User: The target is a YmaF family protein from Eubacteriales: MKMHHVHNYYNKTTFDQGHTHKMRGVTSYEIPTGNSHVHSYNGVTTVDRAHVHHYSGVTGPAIPLAGGGHTHEYQGPTTIDQGHCHHYKSLTGKEKATP

The starting antibody Fv, numbered sequentially along each chain, is: VH: EVQLVESGGGLVQPGGSLRLSCAASGFTISDYYMNWVRQAPGKGLEWVGEIVKLAGEDTTHYAESVKGRFTISRDDSKNSLYLQMNSLKTEDTAVYYCARFRYSLFSDEGDGGGKDPWGQGTTVTVSS VL: DIVMTQTPLSLSVTPGQPASISCKSSQSVQSSTGTNYLNWVLQKPGQSPQRLIYEASNRASGVPDRFSGSGSGTDFTLKISRVEAEDVGVYYCMQLYGARTFGQGTKLEIK

Backbone model:
């Protein structure tokens, strides 16, 4: 049986134009990259100041945790909406296996 | 410029407590996993523990030698890392470093040029 | 805890000559996807440690290409193709597979 995993994520964007947004979601399955792997992600931020931003990207490679398991870094801009965008940089949760 | 500066070291008796501080500048400390590492006089390096924010929640893990006695915390508003040391023993005598362990393969550009910054260390002496 | 064993513990090298340091772990530090969670760190005299190699074979930014790492699983090697005076210090291997542990260190001196 082939086992896959995903990661939850949750973060705040940068504070721009007097506000910030939150991002929450689940990554794709692992995408092999030589001796490691990455994940893709996409979504829509929370509403603030009557608008949202979209985001998408690919994480960095796996980062091992001292207590076992791994995480991934992710960063990038959101889309431009109402004349501005936000940036984000954060770490996913630990891997969650999926059958 | 990326810097880490430790403080709070000193002389303490066995069974005592001490709190170390690490002030970070040039980067946002909550975006990285942060570590304490120590080096006893004339000895090699020993990892003490880590703190990291994963999906918005802090996670800590400690070396077995300090588990239950030491606590790592972070104050994001002050961009600072702390090590609370309780029930100190003579074998805890060491120089204590805070360090950003950047294991990621993401670009290091703009984050201190690809180095994993370590502080200069603060000395803790546990003696009767 | 995973025990890391370095050999030799001391190394004296004529400038311009190669050097090689071995690091062996008490259990595999390789992930199920093949990543080796093994770093090499240099502590120069009077300085804080600095990272040289991550994931067994990748040079950290700003590290000269005369440094190379190799190996997998339990057996790892750091090589310096031509030792320079600035390379003196203590070299540690460190595993990140579990609770981080360091080797004993290898002191490199110029002869």

All structures and outcomes here are computed predictions, untested by experiment.

Which way does affinity move with VH p.Leu54Phe/VL p.Tyr37Lys?

Reply: Sharply downward, by prediction. In the parent, the best design so far, VH Leu54 nestles against target Leu65, Thr71 and Leu91, and VL Tyr37 rests on target Pro64. The variant cannot be placed reliably, and neither mutation can be blamed alone.

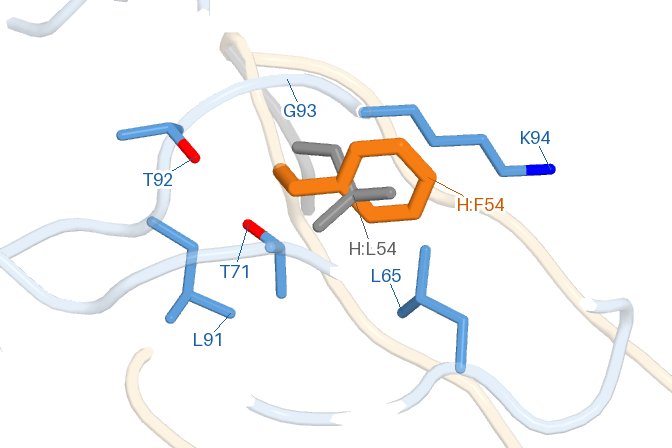
VH p.Leu54Phe near target Leu65, Thr71 and Leu91, with the old side chain gray, the new orange and the target blue. Only one of the repeated predictions is pictured each time, with dashes for its possible hydrogen bonds; the description keeps to bonds found in a majority of the models.

User: Does VH p.Ala55Ser/p.Arg102Gly/p.Ser104Pro make the binder stick better?

Reply: No, predicted binding is far worse, with no dependable pose. In the parent, VH Ala55 touches target Tyr9 and shares a backbone hydrogen bond with Leu91, while VH Arg102 has no steady partner. VH Ser104 hydrogen-bonds to target Glu73, and proline's lack of a hydroxyl may contribute.

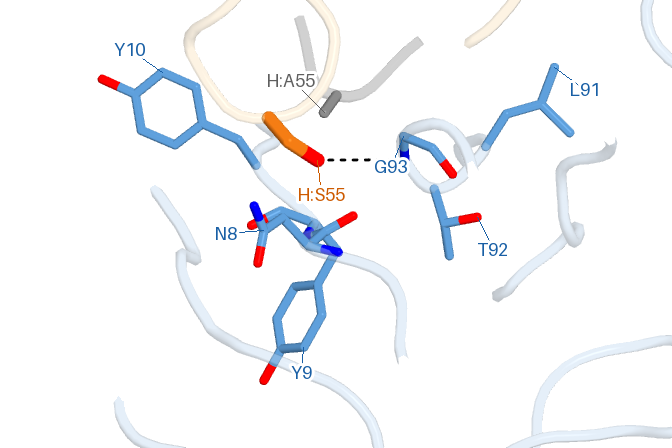
VH p.Ala55Ser near target Tyr9 and Leu91.

User: Does VH p.Glu50Trp/p.Leu105Phe/VL p.Thr35Tyr strengthen, weaken or preserve binding?

Reply: Weakens, by this prediction. VH Phe105 adds contact with target Ile63, but VH Trp50 loses the hydrogen bond to target Ala66's backbone, and VL Tyr35 loses those to target Asn35. New bonds from VL Ser32 and Tyr37 apparently do not compensate.

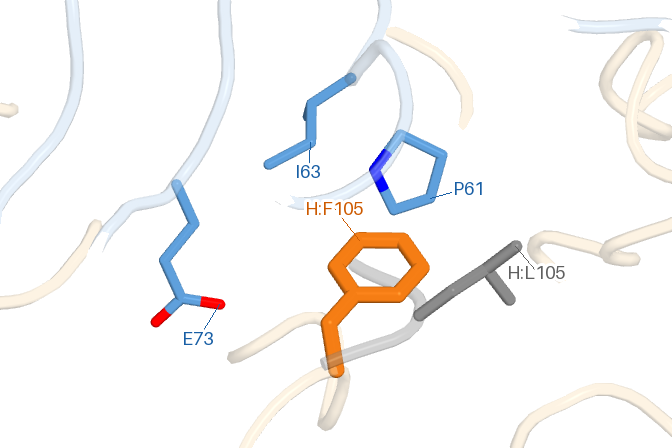
VH p.Leu105Phe near target Pro61, Ile63 and Glu73.

User: Is binding worse or better with VH p.Leu54Gln/VL p.Arg100Phe?

Reply: Far worse, as modelled, and the placement is uncertain. Glutamine brings a polar amide between target Leu65 and Leu91, while phenylalanine's ring cannot mimic VL Arg100's hydrogen bond to target Pro64's backbone. Either could matter.

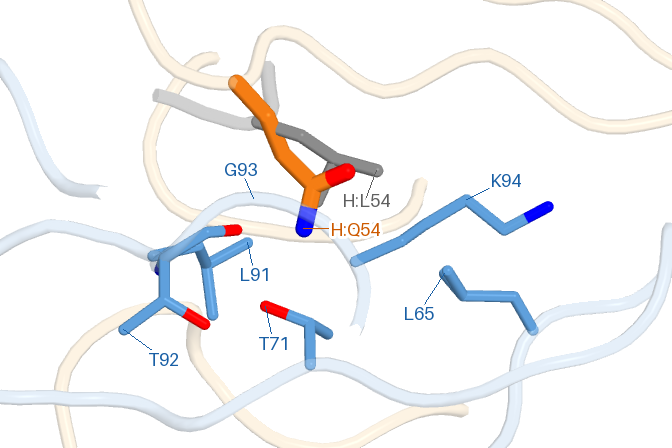
VH p.Leu54Gln overlaid on the parent's pose, near target Leu65, Thr71 and Leu91.

User: Give a verdict on VH p.Leu54Tyr: tighter, looser or the same?

Reply: Much looser, by prediction. This mutation alone leaves no credible pose, suggesting that the space among target Leu65, Thr71 and Leu91 suits leucine better than a bulky, hydroxyl-bearing ring.

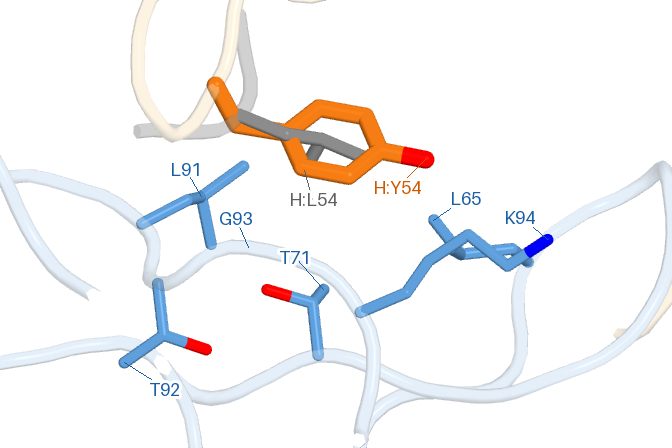
VH p.Leu54Tyr near target Leu65, Thr71 and Leu91.

User: Which way does affinity move with VH p.Gly56Val/VL p.Thr35Val/p.Tyr37Phe?

Reply: Steeply downward, as computed. In the parent, VH Gly56 grazes target Tyr10, VL Thr35 hydrogen-bonds to target Asn35, and VL Tyr37 meets target Pro64. Stiffening the VH loop or removing the VL hydroxyls could hurt, but the modelled complex is too uncertain to tell.

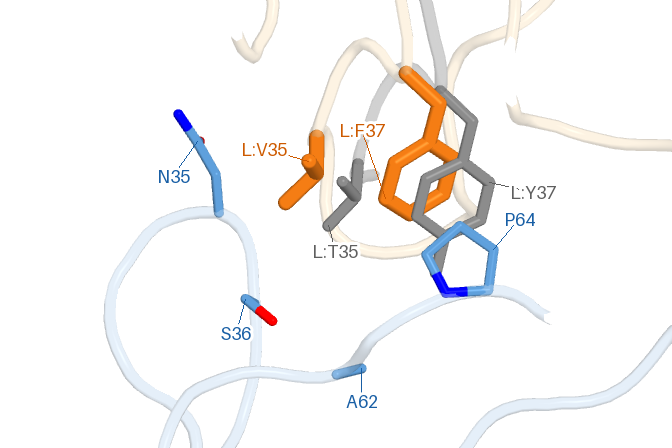
VL p.Thr35Val/p.Tyr37Phe near target Asn35, Ser36, Ala62 and Pro64.

User: Does VL p.Gly98Ile make the binder stick better?

Reply: No, predicted binding is far worse. VL Gly98, in CDR-L3, only brushes target Ala66, yet isoleucine leaves no trustworthy pose. The loop may need glycine's small size or backbone freedom.

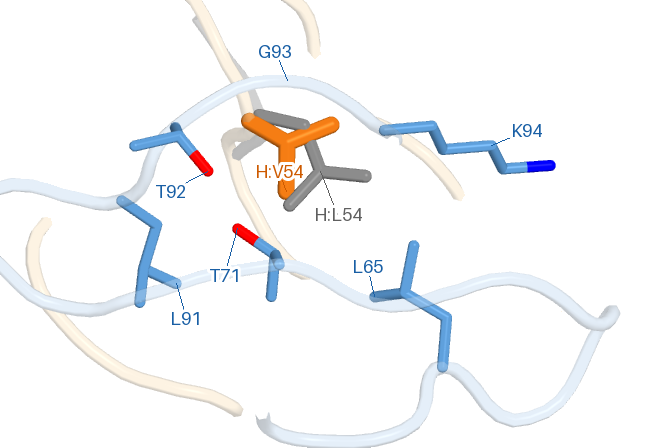
VL p.Gly98Ile is a separate mutation from the one drawn here, VH p.Leu54Val near target Leu65, Thr71 and Leu91.

User: And does VH p.Leu54Val, the round just before that one, strengthen, weaken or preserve binding?

Reply: Weakens, by this prediction. Valine keeps target Thr71 and picks up Gly93 but loses Leu65 and Leu91, and VH Ala55 leaves target Tyr9. Though hydrophobic, valine seems too short to span the patch.

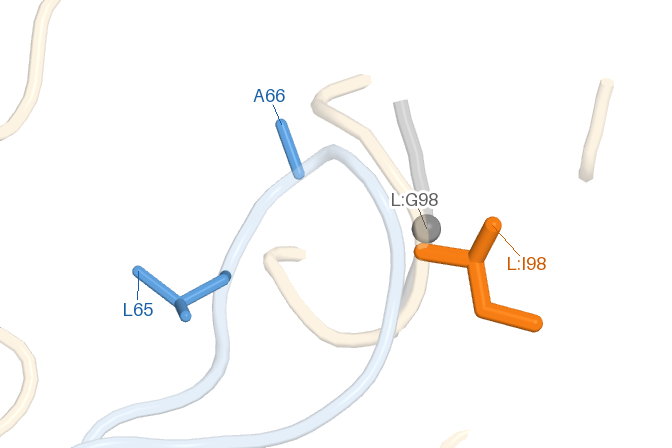
VL p.Gly98Ile overlaid on the parent's pose, near target Leu65 and Ala66.

User: Is binding worse or better with VH p.Tyr103Trp/p.Phe106Arg?

Reply: Better, as modelled, so this becomes the parent. The contacts do not explain it. VH Tyr103 lies against target Ile63 and Pro64, whereas tryptophan has no steady partner. VH Phe106 covers target Thr59, Gly60 and Glu73 through Gln75, whereas arginine only skims Glu73, Gln75 and Lys89.

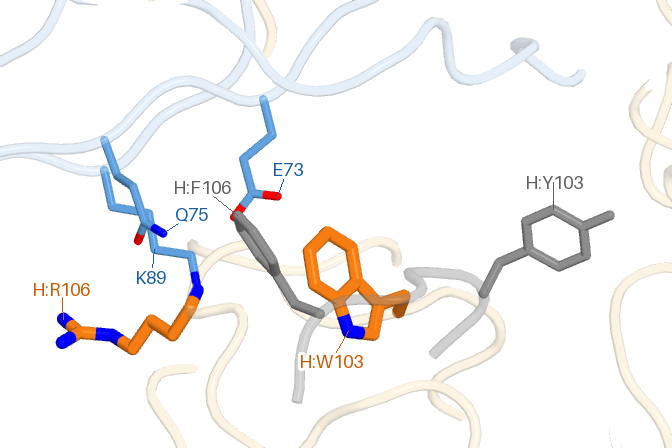
VH p.Tyr103Trp/p.Phe106Arg near target Glu73, Gln75 and Lys89, with the old binder overlaid on the new pose.

User: Your verdict on VH p.Lys53Ser/p.Arg102Tyr/VL p.Arg100Phe: tighter, looser or the same?

Reply: Much looser, by prediction, with no reliable placement. In the parent, VH Lys53 grazes target Leu91, VH Arg102 lacks a steady contact, and VL Arg100 leans on target Ala66. Both rounds containing VL p.Arg100Phe fare badly, though neither isolates it.

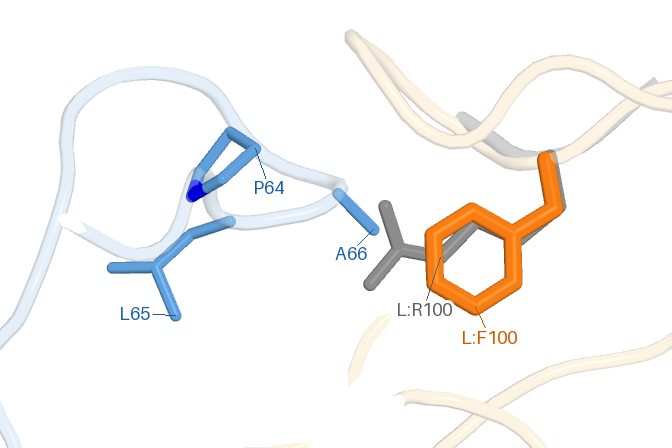
VL p.Arg100Phe overlaid on the parent's pose, near target Pro64, Leu65 and Ala66.

User: Which way does affinity move with VH p.Tyr33Phe/VL p.Ala99Leu/p.Arg100Asn?

Reply: Far downward, as computed. VH Phe33 keeps target Ile63 and Leu65, trading Leu91 for Thr71. VL Leu99 touches target Ala66 but loses alanine's backbone hydrogen bond to it, and VL Asn100 scarcely reaches it. Disturbing CDR-L3 there is a plausible cause.

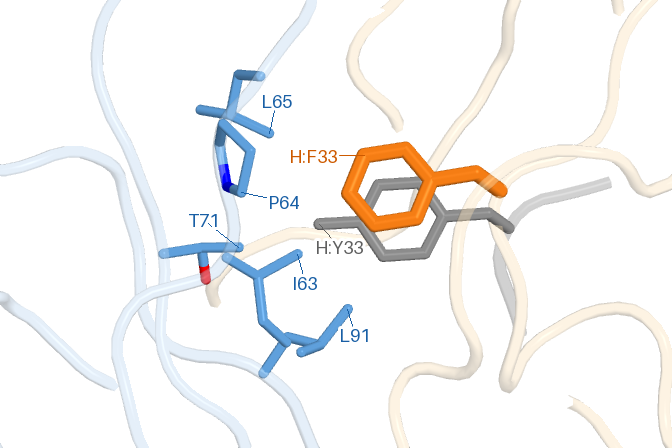
VH p.Tyr33Phe near target Ile63, Leu65, Thr71 and Leu91.

User: Does VH p.Gly56Leu/VL p.Tyr37Arg make the binder stick better?

Reply: No, predicted binding is far worse, and the pose shifts. VH Leu56 touches target Tyr10 without the backbone hydrogen bond glycine makes in this parent. VL Arg37 forms a salt bridge with target Glu73 but gives up tyrosine's contact with target Pro64 and its bond to Ala62's backbone. The charge pair apparently cannot offset the losses.

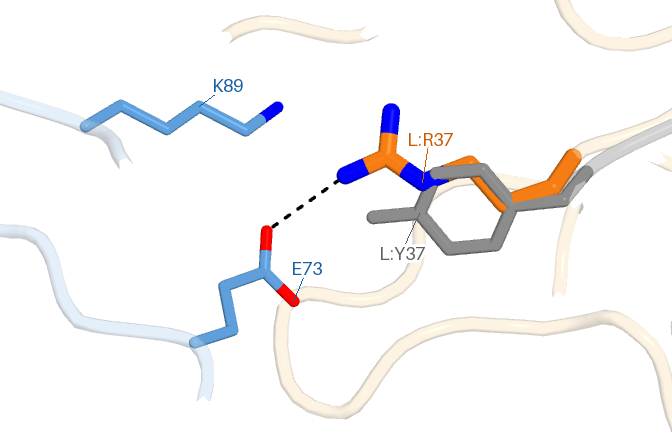
VL p.Tyr37Arg near target Glu73 and Lys89, with the old binder overlaid on the new pose.

User: Does VL p.Thr33Glu strengthen, weaken or preserve binding?

Reply: Strengthens, by this prediction, and it joins the parent. Both side chains sit against target Ser36, while VH Glu50 stops pressing on target Ala66, so the contacts give no clear reason. A longer, acidic side chain may suit this polar target loop.

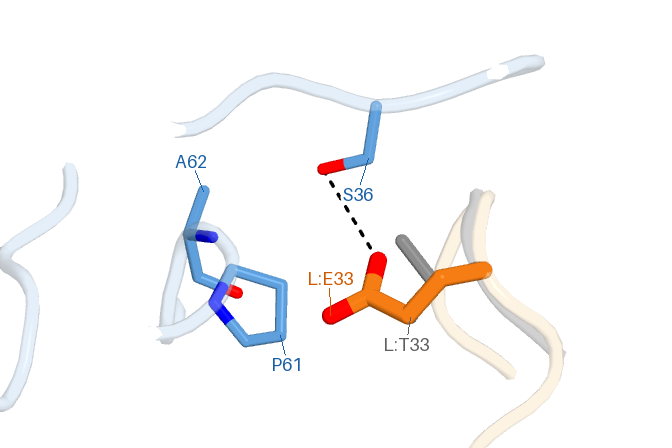
VL p.Thr33Glu near target Ser36, Pro61 and Ala62, with the old binder overlaid on the new pose.

User: Is binding worse or better with VH p.Leu54Val/p.Arg102Tyr?

Reply: About the same, as modelled, so the parent stays. Valine again loses target Leu65 and Leu91. Replacing VH Arg102 removes its current salt bridge with target Glu73, but also a possible repulsion from target Lys89. That relief, or new contacts from VH Tyr32 and Tyr33, may offset valine's cost.

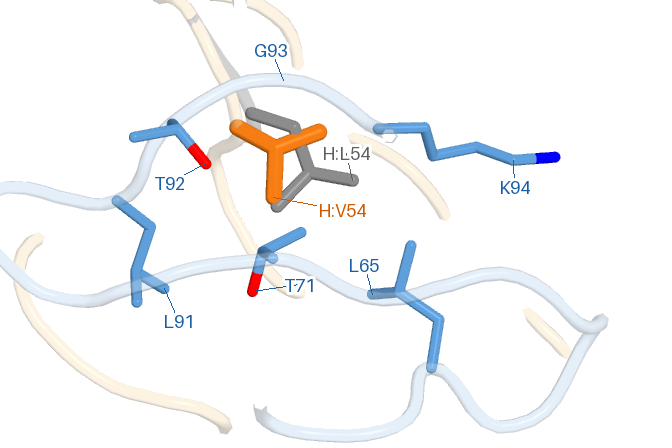
VH p.Leu54Val near target Leu65, Thr71 and Leu91.

User: Your verdict on VH p.Tyr33Leu/p.Arg106Phe/VL p.Tyr97Leu: tighter, looser or the same?

Reply: Tighter, by prediction, and all three are kept. Restored VH Phe106 again covers target Thr59, Gly60 and Glu73 through Gln75, and VH Glu50 regains its bond to target Ala66's backbone. Both leucines make only light contact, whereas VH Tyr33 rests on target Leu91 and VL Tyr97 on target Pro64. The phenylalanine may drive the gain, but it is not tested alone.

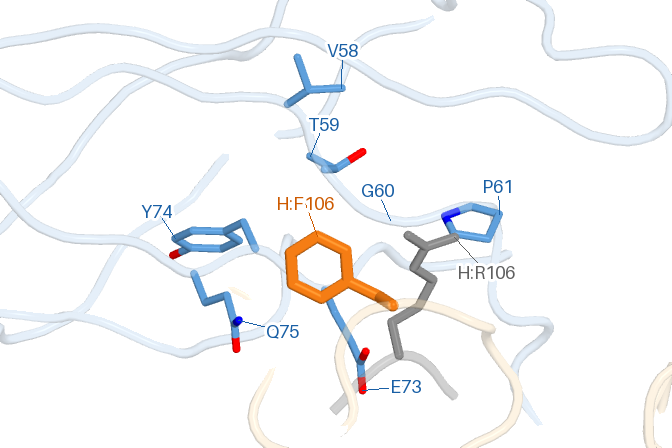
VH p.Arg106Phe near target Thr59, Gly60, Glu73, Tyr74 and Gln75.

User: Which design is best overall?

Reply: The one carrying VH p.Tyr33Leu/p.Tyr103Trp/VL p.Thr33Glu/p.Tyr97Leu, predicted to bind far better than the start, with a confidently modelled interface: VH: EVQLVESGGGLVQPGGSLRLSCAASGFTISDYLMNWVRQAPGKGLEWVGEIVKLAGEDTTHYAESVKGRFTISRDDSKNSLYLQMNSLKTEDTAVYYCARFRWSLFSDEGDGGGKDPWGQGTTVTVSS VL: DIVMTQTPLSLSVTPGQPASISCKSSQSVQSSEGTNYLNWVLQKPGQSPQRLIYEASNRASGVPDRFSGSGSGTDFTLKISRVEAEDVGVYYCMQLLGARTFGQGTKLEIK

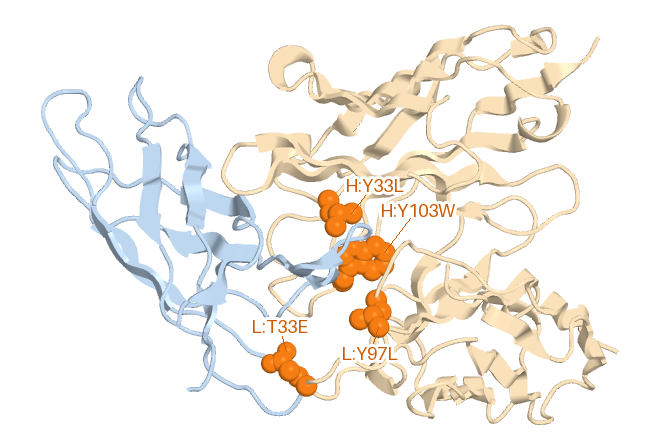
The final complex, with the target pale blue, the binder pale orange and side chains differing from the start as orange spheres.

User: What does this target want from a binder?

Reply: The predictions favor leucine at VH 54, spanning target Leu65, Thr71 and Leu91, beside VH Ala55's backbone bond to Leu91. Phenylalanine at VH 106 covers the surface around target Tyr74, although arginine also appears in an improved design.

They also favor hydrogen bonds to the target's backbone: VH Glu50 and VL Ala99 to Ala66, VL Arg100 to Pro64, VL Tyr37 to Ala62, and VL Thr35 to Asn35. Glutamate at VL 33 helps on its own and hydrogen-bonds to target His37 in the final model.

They disfavor tyrosine or valine alone at VH 54, and isoleucine at VL 98. Less certainly, because these mutations come in groups, they argue against enlarging VH Gly56 or replacing VL Thr35, Tyr37 or Arg100.